Fitting a minibinder to a DUF1851 domain-containing protein

A binder for this site on the DUF1851 domain-containing protein from Hymenobacter had to cover greasy side chains while accommodating the charged and polar groups among them. Leucine and phenylalanine shared a helix with glutamates and a histidine, beside a loop that offered both nonpolar surface and backbone hydrogen-bonding groups. Nothing here was measured: all structures and outcomes were computed.

Target sequence: MFTRLLTRFPDYTIVEKPTSEQLARYRDHIPAEMIEIWEQYGFGVFCDGYLKVVNPDDYTDLLAETYQLISTPSSAPPIVLFATGMGDLLVWEMGYLALIDYRHGETSIVAKNFTLLFRNLADGGETLEEEFAWLPYPTACKQLGEPAYDECFGYVPLLALGGPEKVEHLQKVKLREHIALIAEFTGLLER

Starting binder, 92 residues: DKVEGIIKVIDIILKILGKMGNIDPLSPFVDSFENYRNGESSKEDYIYDVQQLLSILDNPKFRRSTKNKEDRRDALILRELLRQLEVILEED

Folding the sequences together gives this model.
Amino acid sequence: MFTRLLTRFPDYTIVEKPTSEQLARYRDHIPAEMIEIWEQYGFGVFCDGYLKVVNPDDYTDLLAETYQLISTPSSAPPIVLFATGMGDLLVWEMGYLALIDYRHGETSIVAKNFTLLFRNLADGGETLEEEFAWLPYPTACKQLGEPAYDECFGYVPLLALGGPEKVEHLQKVKLREHIALIAEFTGLLER
Amino acid sequence: DKVEGIIKVIDIILKILGKMGNIDPLSPFVDSFENYRNGESSKEDYIYDVQQLLSILDNPKFRRSTKNKEDRRDALILRELLRQLEVILEED
């Protein structure tokens, strides 16, 4: 299913490759399909800068600072697998993929498996527009250029500061730093 | 409330400047943002100081002097905070 998504969005740019140590460390904690994607394509960006296959080690501290961990002693920590050009994180948690929408301070479950995720992204339409904030994204790209791997579009002023949710208020910002900034105003997001 | 939001932005600016506090071009702004927090400066003075600090953060000499990961991360967050404040202040 990832290859179907690449057929529609063939612009994959490899930014970094996982190490053998990293692959071994994650192999039993994320689906085998994700390990195959990392092995074949590495960490990178495609879908006109929108979908980022991220190195989870770059996001561990950020996630802990921004997302409330509902800890039991035996719970595995959530693992950041993707980020979006609109500043969302997609985390693997308890057998499914959850979306963290920092812009609105919301979380949701988006898929139990990557086949559904990739099909929904490849097919586009209402699911992409409603769950993944796609509607402003093509317009923002025309006005500002595509976000780089470490960038996203963010509202200035922030929605949490009362800024209007309009495409003309989007700016290109640094992805991880923008998420950290939002969390200073919202506090930790709940699962 | 606009005033509460502005004060919160200034408080986070002051927190980050405190963490970066020994960097020479930034130290004069600590007093400036404390004055803003206390209501002791005009909006025009706020905008001018925000713009001056943004100019420093974008200067290649400053970028070369920020050697560690923590200071680079904090400088990027500070830069975006200043953009947030600038836009809010210019809107009224």
């Amino acid at each position: 299913m990832f290859t179907r998504l690449l057929t529609r969005f063939p612009d994959y740019t490899i930014v970094e490759k996982p190490t053998s140590e990293q692959l071994a460390r994650y192999r039993d904690h994320i689906p085998a399909e994700m390990i195959e994607i990392w092995e074949q394509y590495g960490f990178g960006v495609f879908c006109d800068g929108y979908l980022k296959v991220v190195n989870p080690d770059d996001y561990t501290d950020l996630l802990a600072e921004t997302y409330q961990l509902i800890s039991t002693p035996s719970s595995a920590p959530p693992i950041v697998l993707f980020a979006t050009g609109m500043g969302d994180l997609l985390v693997w948690e308890m057998g499914y993929l959850a979306l963290i929408d920092y812009r609105h301070g919301e979380t949701s479950i988006v898929a139990k498996n990557f086949t559904l995720l990739f099909r929904n992204l490849a097919d586009g339409g209402e699911t992409l527009e409603e769950e993944f904030a796609w509607l402003p994204y093509p317009t923002a790209c025309k006005q500002l250029g595509e976000p780089a791997y470490d960038e996203c579009f963010g509202y200035v002023p922030l929605l949490a500061l009362g800024g209007p949710e309009k495409v003309e208020h989007l700016q290109k910002v640094k992805l991880r730093e923008h998420i950290a900034l939002i969390a200073e105003f919202t506090g930790l997001l709940e699962r | 409330d606009k005033v509460e939001g502005i004060i919160k932005v200034i408080d986070i600016i002051l927190k980050i400047l405190g963490k970066m506090g020994n960097i020479d071009p930034l130290s004069p702004f600590v007093d400036s943002f404390e004055n803003y927090r206390n209501g002791e400066s005009s909006k025009e003075d706020y905008i001018y100081d925000v713009q001056q600090l943004l100019s420093i953060l974008d200067n290649p000499k400053f970028r070369r002097s920020t050697k560690n990961k923590e200071d680079r991360r904090d400088a990027l967050i500070l830069r975006e905070l200043l953009r947030q404040l600038e836009v809010i202040l210019e809107e009224d």

The binder met the site with helices 1 and 5. Every substitution below was in the binder and was made on the best design so far, initially the starting sequence.

Design 1. Leu81Ala shortened a helix 5 side chain that lay against target Leu181 and Phe185. The binder was predicted to grip more tightly, and the substitution was kept. Alanine only grazed target Leu181, so leucine may have crowded the two helices.

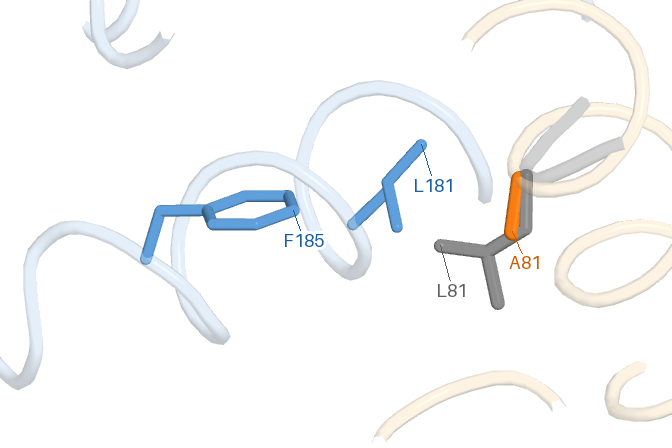
Leu81Ala near target Leu181 and Phe185, with the old side chain gray, the new one orange and target residues blue. These views use one predicted model apiece and draw its polar contacts as dashes; the text follows the consensus of the predictions, so the two can differ.

Design 2. Glu80Asp + Ile88Leu altered helix 5. Glu80 had hydrogen-bonded to target His178 and touched Val173 and Leu181, while Ile88 had rested on target Pro157. Predicted binding was enhanced, and both were carried forward. Asp80 gave up only Val173, Leu88 stayed on Pro157, and binder Gln84 lost a hydrogen bond to the target Tyr155 backbone. The shorter acid may have suited the histidine better, but neither substitution was tested alone.

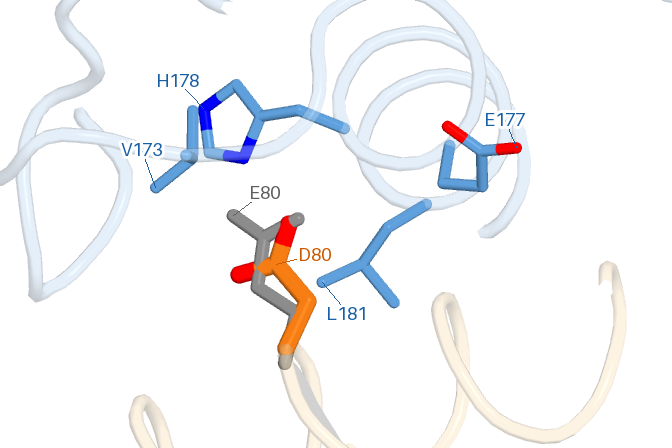
Glu80Asp with target Val173, Glu177, His178 and Leu181.

Design 3. Lys8Ile + Leu76Asn + Gln84Ile spanned both helices. Lys8 had touched target Phe185, Leu76 target Lys174 and Glu177, and Gln84 the target's Val156 to Leu158 stretch, hydrogen-bonding to the Leu158 backbone. Binding would probably be severely compromised, and the set was dropped. No reliable complex emerged. Isoleucine's inability to make glutamine's hydrogen bond was one possible cause.

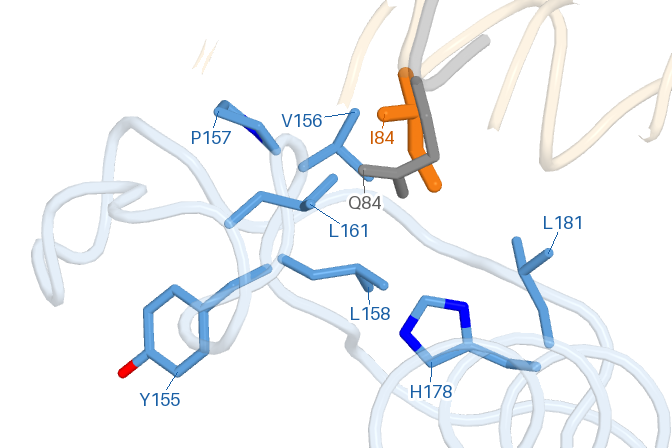
Gln84Ile with target Tyr155 to Leu158, Leu161, His178 and Leu181.

Design 4. Gln84Glu + Leu88Ile changed the backbone-bonding glutamine and its neighbor on target Pro157. Predicted affinity was far lower, with no dependable binding arrangement, and the pair was discarded. Ile88 had been tolerated earlier, making Glu84 the likelier cause: glutamate lacks the amide's hydrogen-bond donor and would bring charge against a nonpolar loop.

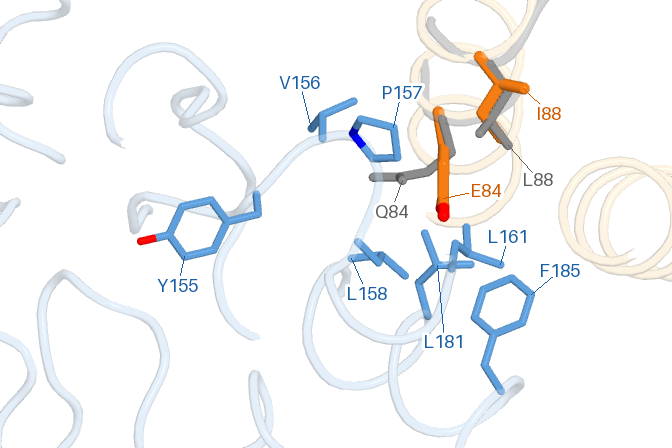
Gln84Glu + Leu88Ile, laid onto the earlier design's pose, near target Val156, Pro157, Leu158 and Leu161.

Design 5. Leu88Phe enlarged the residue on target Pro157. The modelled grip was looser, so leucine stayed. The ring reached target Leu161 as well, but binder Gln84 lost touch with target Val156, suggesting that extra bulk disturbed the neighboring fit.

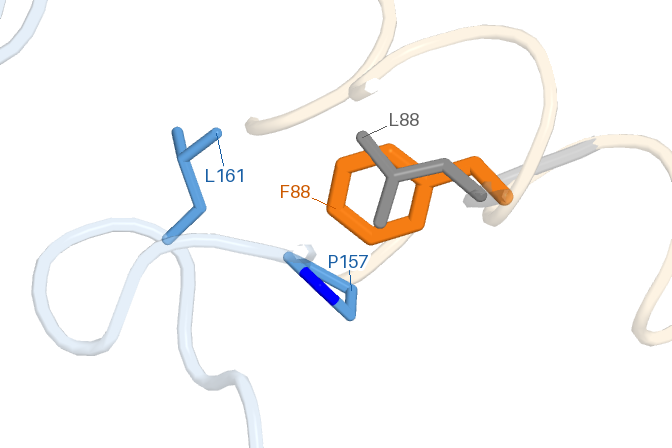
Leu88Phe with target Pro157 and Leu161.

Design 6. Asp80Gln replaced the acid that bonded to target His178 and touched Leu181. Computed binding was diminished, and aspartate was retained. Glutamine kept the histidine bond, exchanged Leu181 for Val173 and bonded to the target Lys174 backbone, while binder Gln84 regained its Tyr155 bond. Added hydrogen bonds thus did not guarantee a gain; a short, charged partner may have suited His178 better.

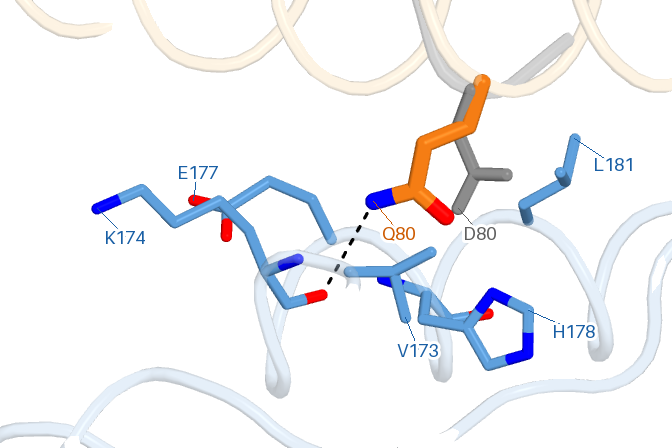
Asp80Gln with target Val173, Lys174, Glu177, His178 and Leu181.

Design 7. Lys8Arg exchanged the helix 1 residue lying on target Phe185. The prediction indicated improved binding, and arginine was adopted. It preserved the packing and added a hydrogen bond to the Phe185 backbone, plausibly because its guanidinium group offered more reach and more donors.

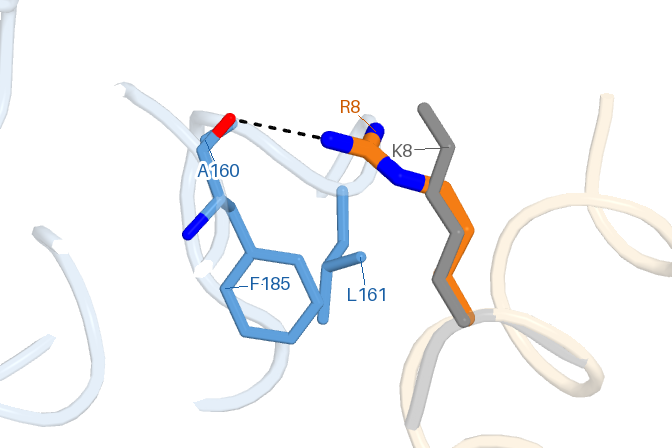
Lys8Arg with target Ala160, Leu161 and Phe185.

Design 8. Gly18Glu + Val87Ala paired a helix 1 position lacking steady target contact with a helix 5 valine on target Val156 and Pro157. Expected affinity was about the same, and the pair was not kept. Glu18 found no lasting partner, while Ala87 still touched both residues, so a methyl group appeared sufficient there.

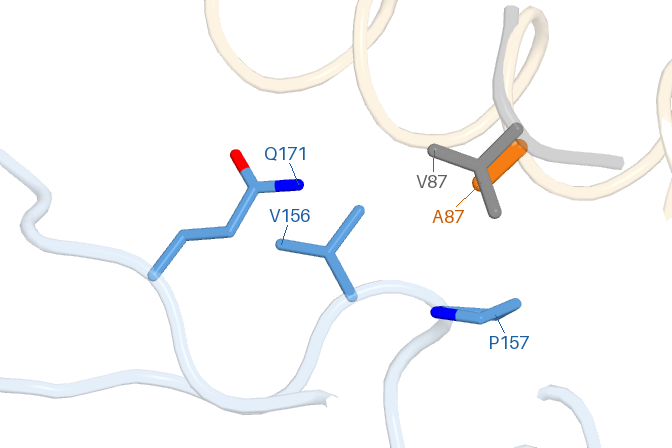
Val87Ala with target Val156, Pro157 and Gln171.

Design 9. Val9Ala + Arg73Asn + Leu76Phe changed a valine on target Leu161 and Phe185, an arginine salt-bridged to target Glu65, and a leucine on target Lys174 and Glu177. The predicted grip was much looser, and all were rejected. Ala9 merely brushed Phe185, Asn73 lost the bridge and grazed target Glu177, and Phe76 kept leucine's partners. Binder Gln84 gained target Leu181. Lost packing, lost charge pairing or the bulky ring could each have contributed.

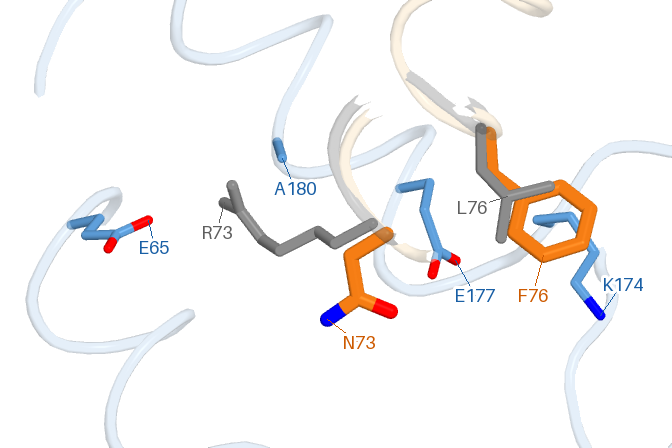
Leu76Phe and Arg73Asn with target Glu65, Lys174, Glu177 and Ala180.

Design 10. Val87Ile lengthened the side chain on target Val156 and Pro157. Modelled binding was diminished, so valine stayed. Isoleucine touched the same residues, leaving the contacts uninformative, although room beside the loop may have been limited.

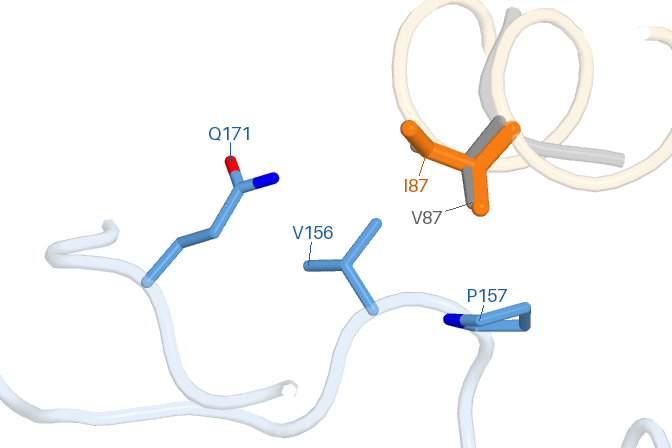
Val87Ile with target Val156, Pro157 and Gln171.

Design 11. Ile12Val + Leu76Ile + Val87Ala adjusted residues lying, respectively, on target Glu184 and Phe185, Lys174 and Glu177, and Val156 and Pro157. Binding would probably be improved, and all three were carried forward. Each kept its partners, while binder Ile77 lost contact with target Ala180. Ala87 had looked neutral in design 8, hinting at a better fit at 12 or 76, but the credit could not be assigned.

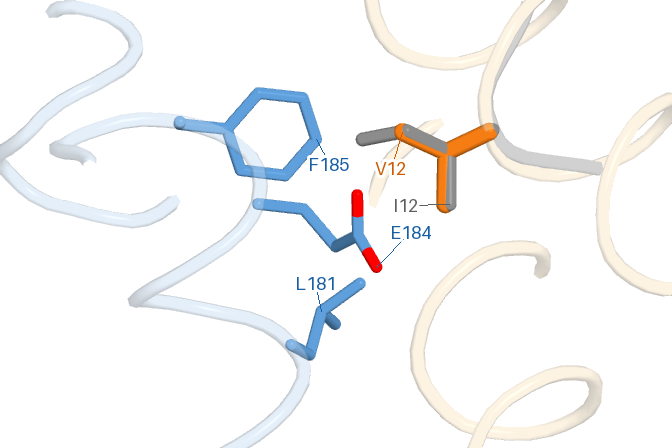
Ile12Val with target Leu181, Glu184 and Phe185.

Design 12. Val12Tyr + Lys15Arg + Ala87Val enlarged the valine on target Glu184 and Phe185, the helix 1 lysine salt-bridged to Glu184, and the alanine on target Val156 and Pro157. Computed affinity was lower, and the set was dropped. All kept their partners and Tyr12 also reached target Leu181, but binder Ile77 and Ala81 both lost that leucine. The tyrosine may have wedged the helices apart.

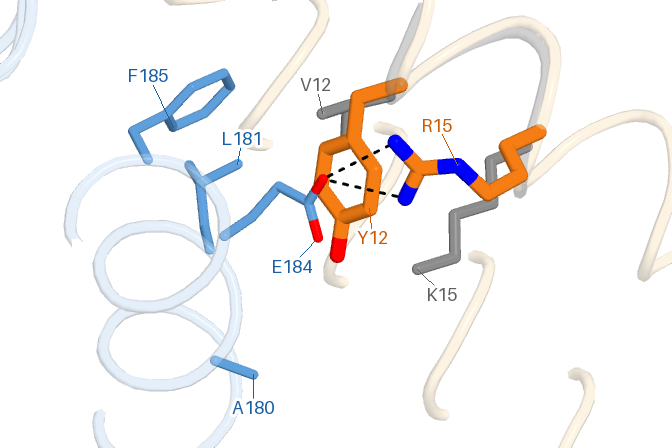
Val12Tyr and Lys15Arg with target Ala180, Leu181, Glu184 and Phe185.

Design 13. Arg8Asp + Arg83Glu reversed two charges. Arg8 had packed and hydrogen-bonded at target Phe185, whereas Arg83, in helix 5, had only skimmed target Val156 and Gln171. The binder was predicted to hold far more loosely, and both arginines stayed. No trustworthy complex was obtained. Aspartate could not have donated arginine's hydrogen bond, and the added negative charge may have been repelled by the site's glutamates.

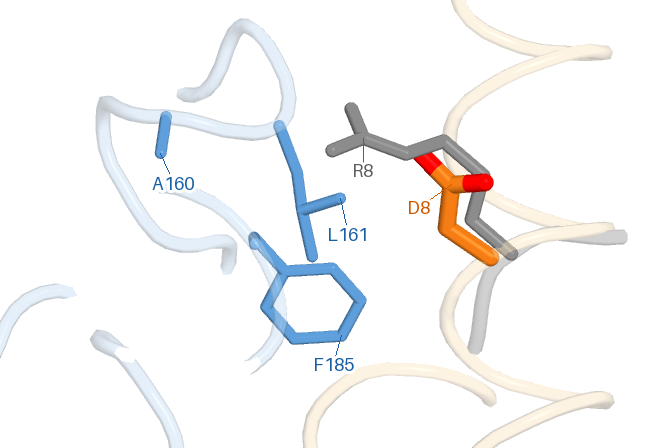
Arg8Asp, laid onto the earlier design's pose, with target Ala160, Leu161 and Phe185.

Design 14. Lys15Val + Ile76Phe + Gln84Met replaced the salt bridge partner of target Glu184, the residue on target Lys174 and Glu177, and the hydrogen-bond partner of target Leu158. Predicted binding was greatly diminished, and none was kept. Val15 made no steady contact, Phe76 kept its neighbors, and Met84 added target Leu181 to its loop packing but lost the backbone bond. Binder Val9 also left target Leu161. Nonpolar contact apparently could not replace the polar links, though Phe76, shared with design 9, was also suspect.

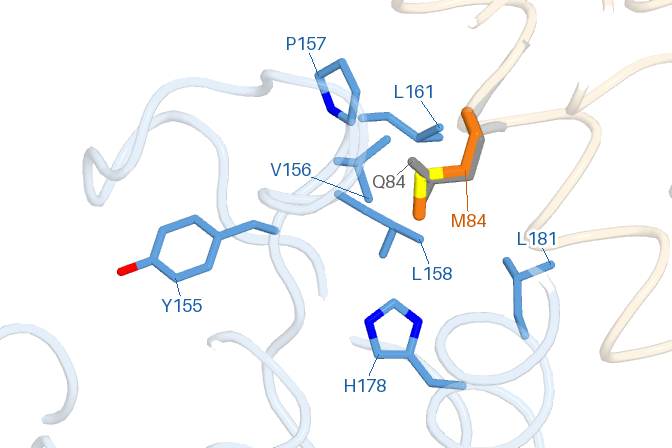
Gln84Met with target Tyr155 to Leu158, Leu161, His178 and Leu181.

Design 15. Asn38Lys changed a helix 2 residue with no steady target contact. Binding would probably be essentially untouched, and asparagine stayed. Lysine likewise found no partner, presumably being too distant for its charge to matter.

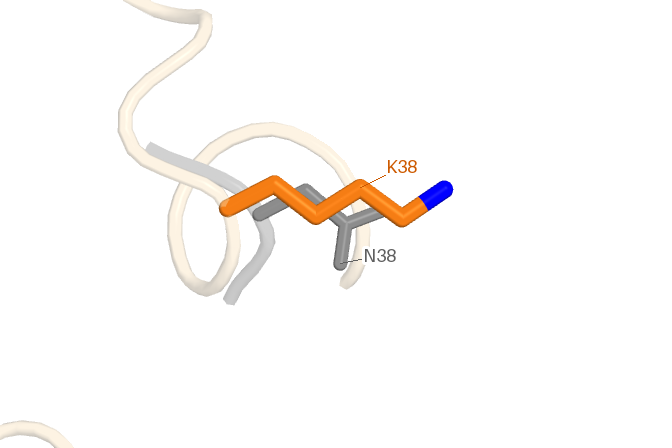
Asn38Lys, with no target residue close enough to draw.

Design 16. Glu44Gly removed a helix 3 side chain that lay away from the target. Expected affinity was about the same, and glutamate was retained. Glycine made no steady contact either, consistent with a position outside the interface.

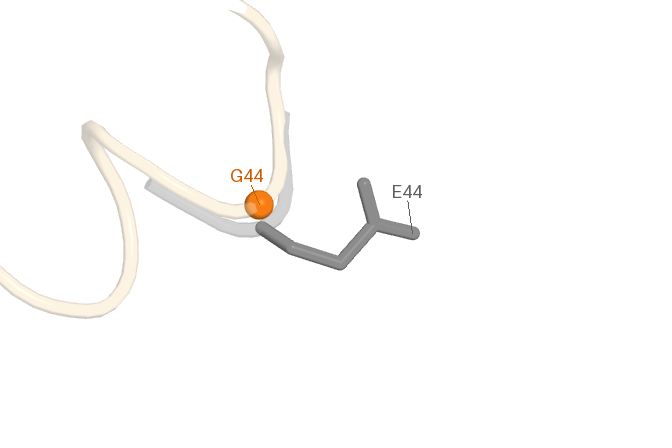
Glu44Gly, with no target residue near enough to show.

Design 11 was the best overall, combining Lys8Arg + Ile12Val + Leu76Ile + Glu80Asp + Leu81Ala + Val87Ala + Ile88Leu. It was predicted to bind far better than the starting design, with a confidently modelled interface.

Final binder: DKVEGIIRVIDVILKILGKMGNIDPLSPFVDSFENYRNGESSKEDYIYDVQQLLSILDNPKFRRSTKNKEDRRDAIILRDALRQLEALLEED

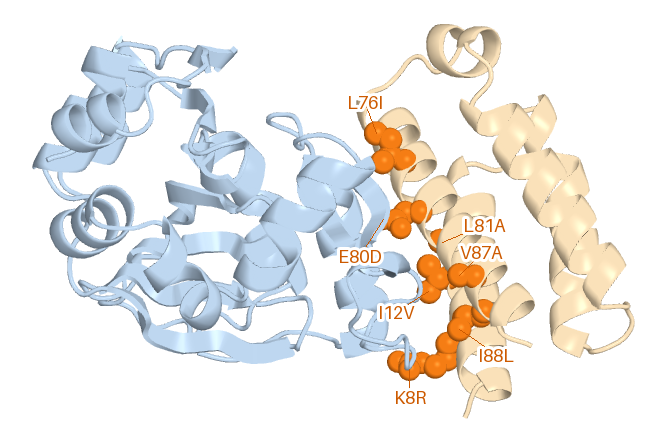
The whole final complex, with the target pale blue, the binder pale orange and side chains that differ from the start as orange spheres.

The predictions favored modest nonpolar side chains on this target: binder Val9 and Val12 against target Phe185, Ile77 and Ala81 against Leu181, Ile76 along Lys174 and Glu177, and Ala87 and Leu88 on Pro157. Around these, they favored well-matched polar groups: binder Arg8 and Gln84 bonding to the backbones of target Phe185 and Leu158, Asp80 pairing with His178, and Lys15 and Arg73 bridging to Glu184 and Glu65.

They disfavored extra bulk at binder positions 81, 87 and 88, and glutamine at 80. Designs that put aromatic rings at 12 or 76, replaced Gln84 or removed the positive charge at 8, 15 or 73 also fared worse in the models, although those substitutions were only tried in combination with others.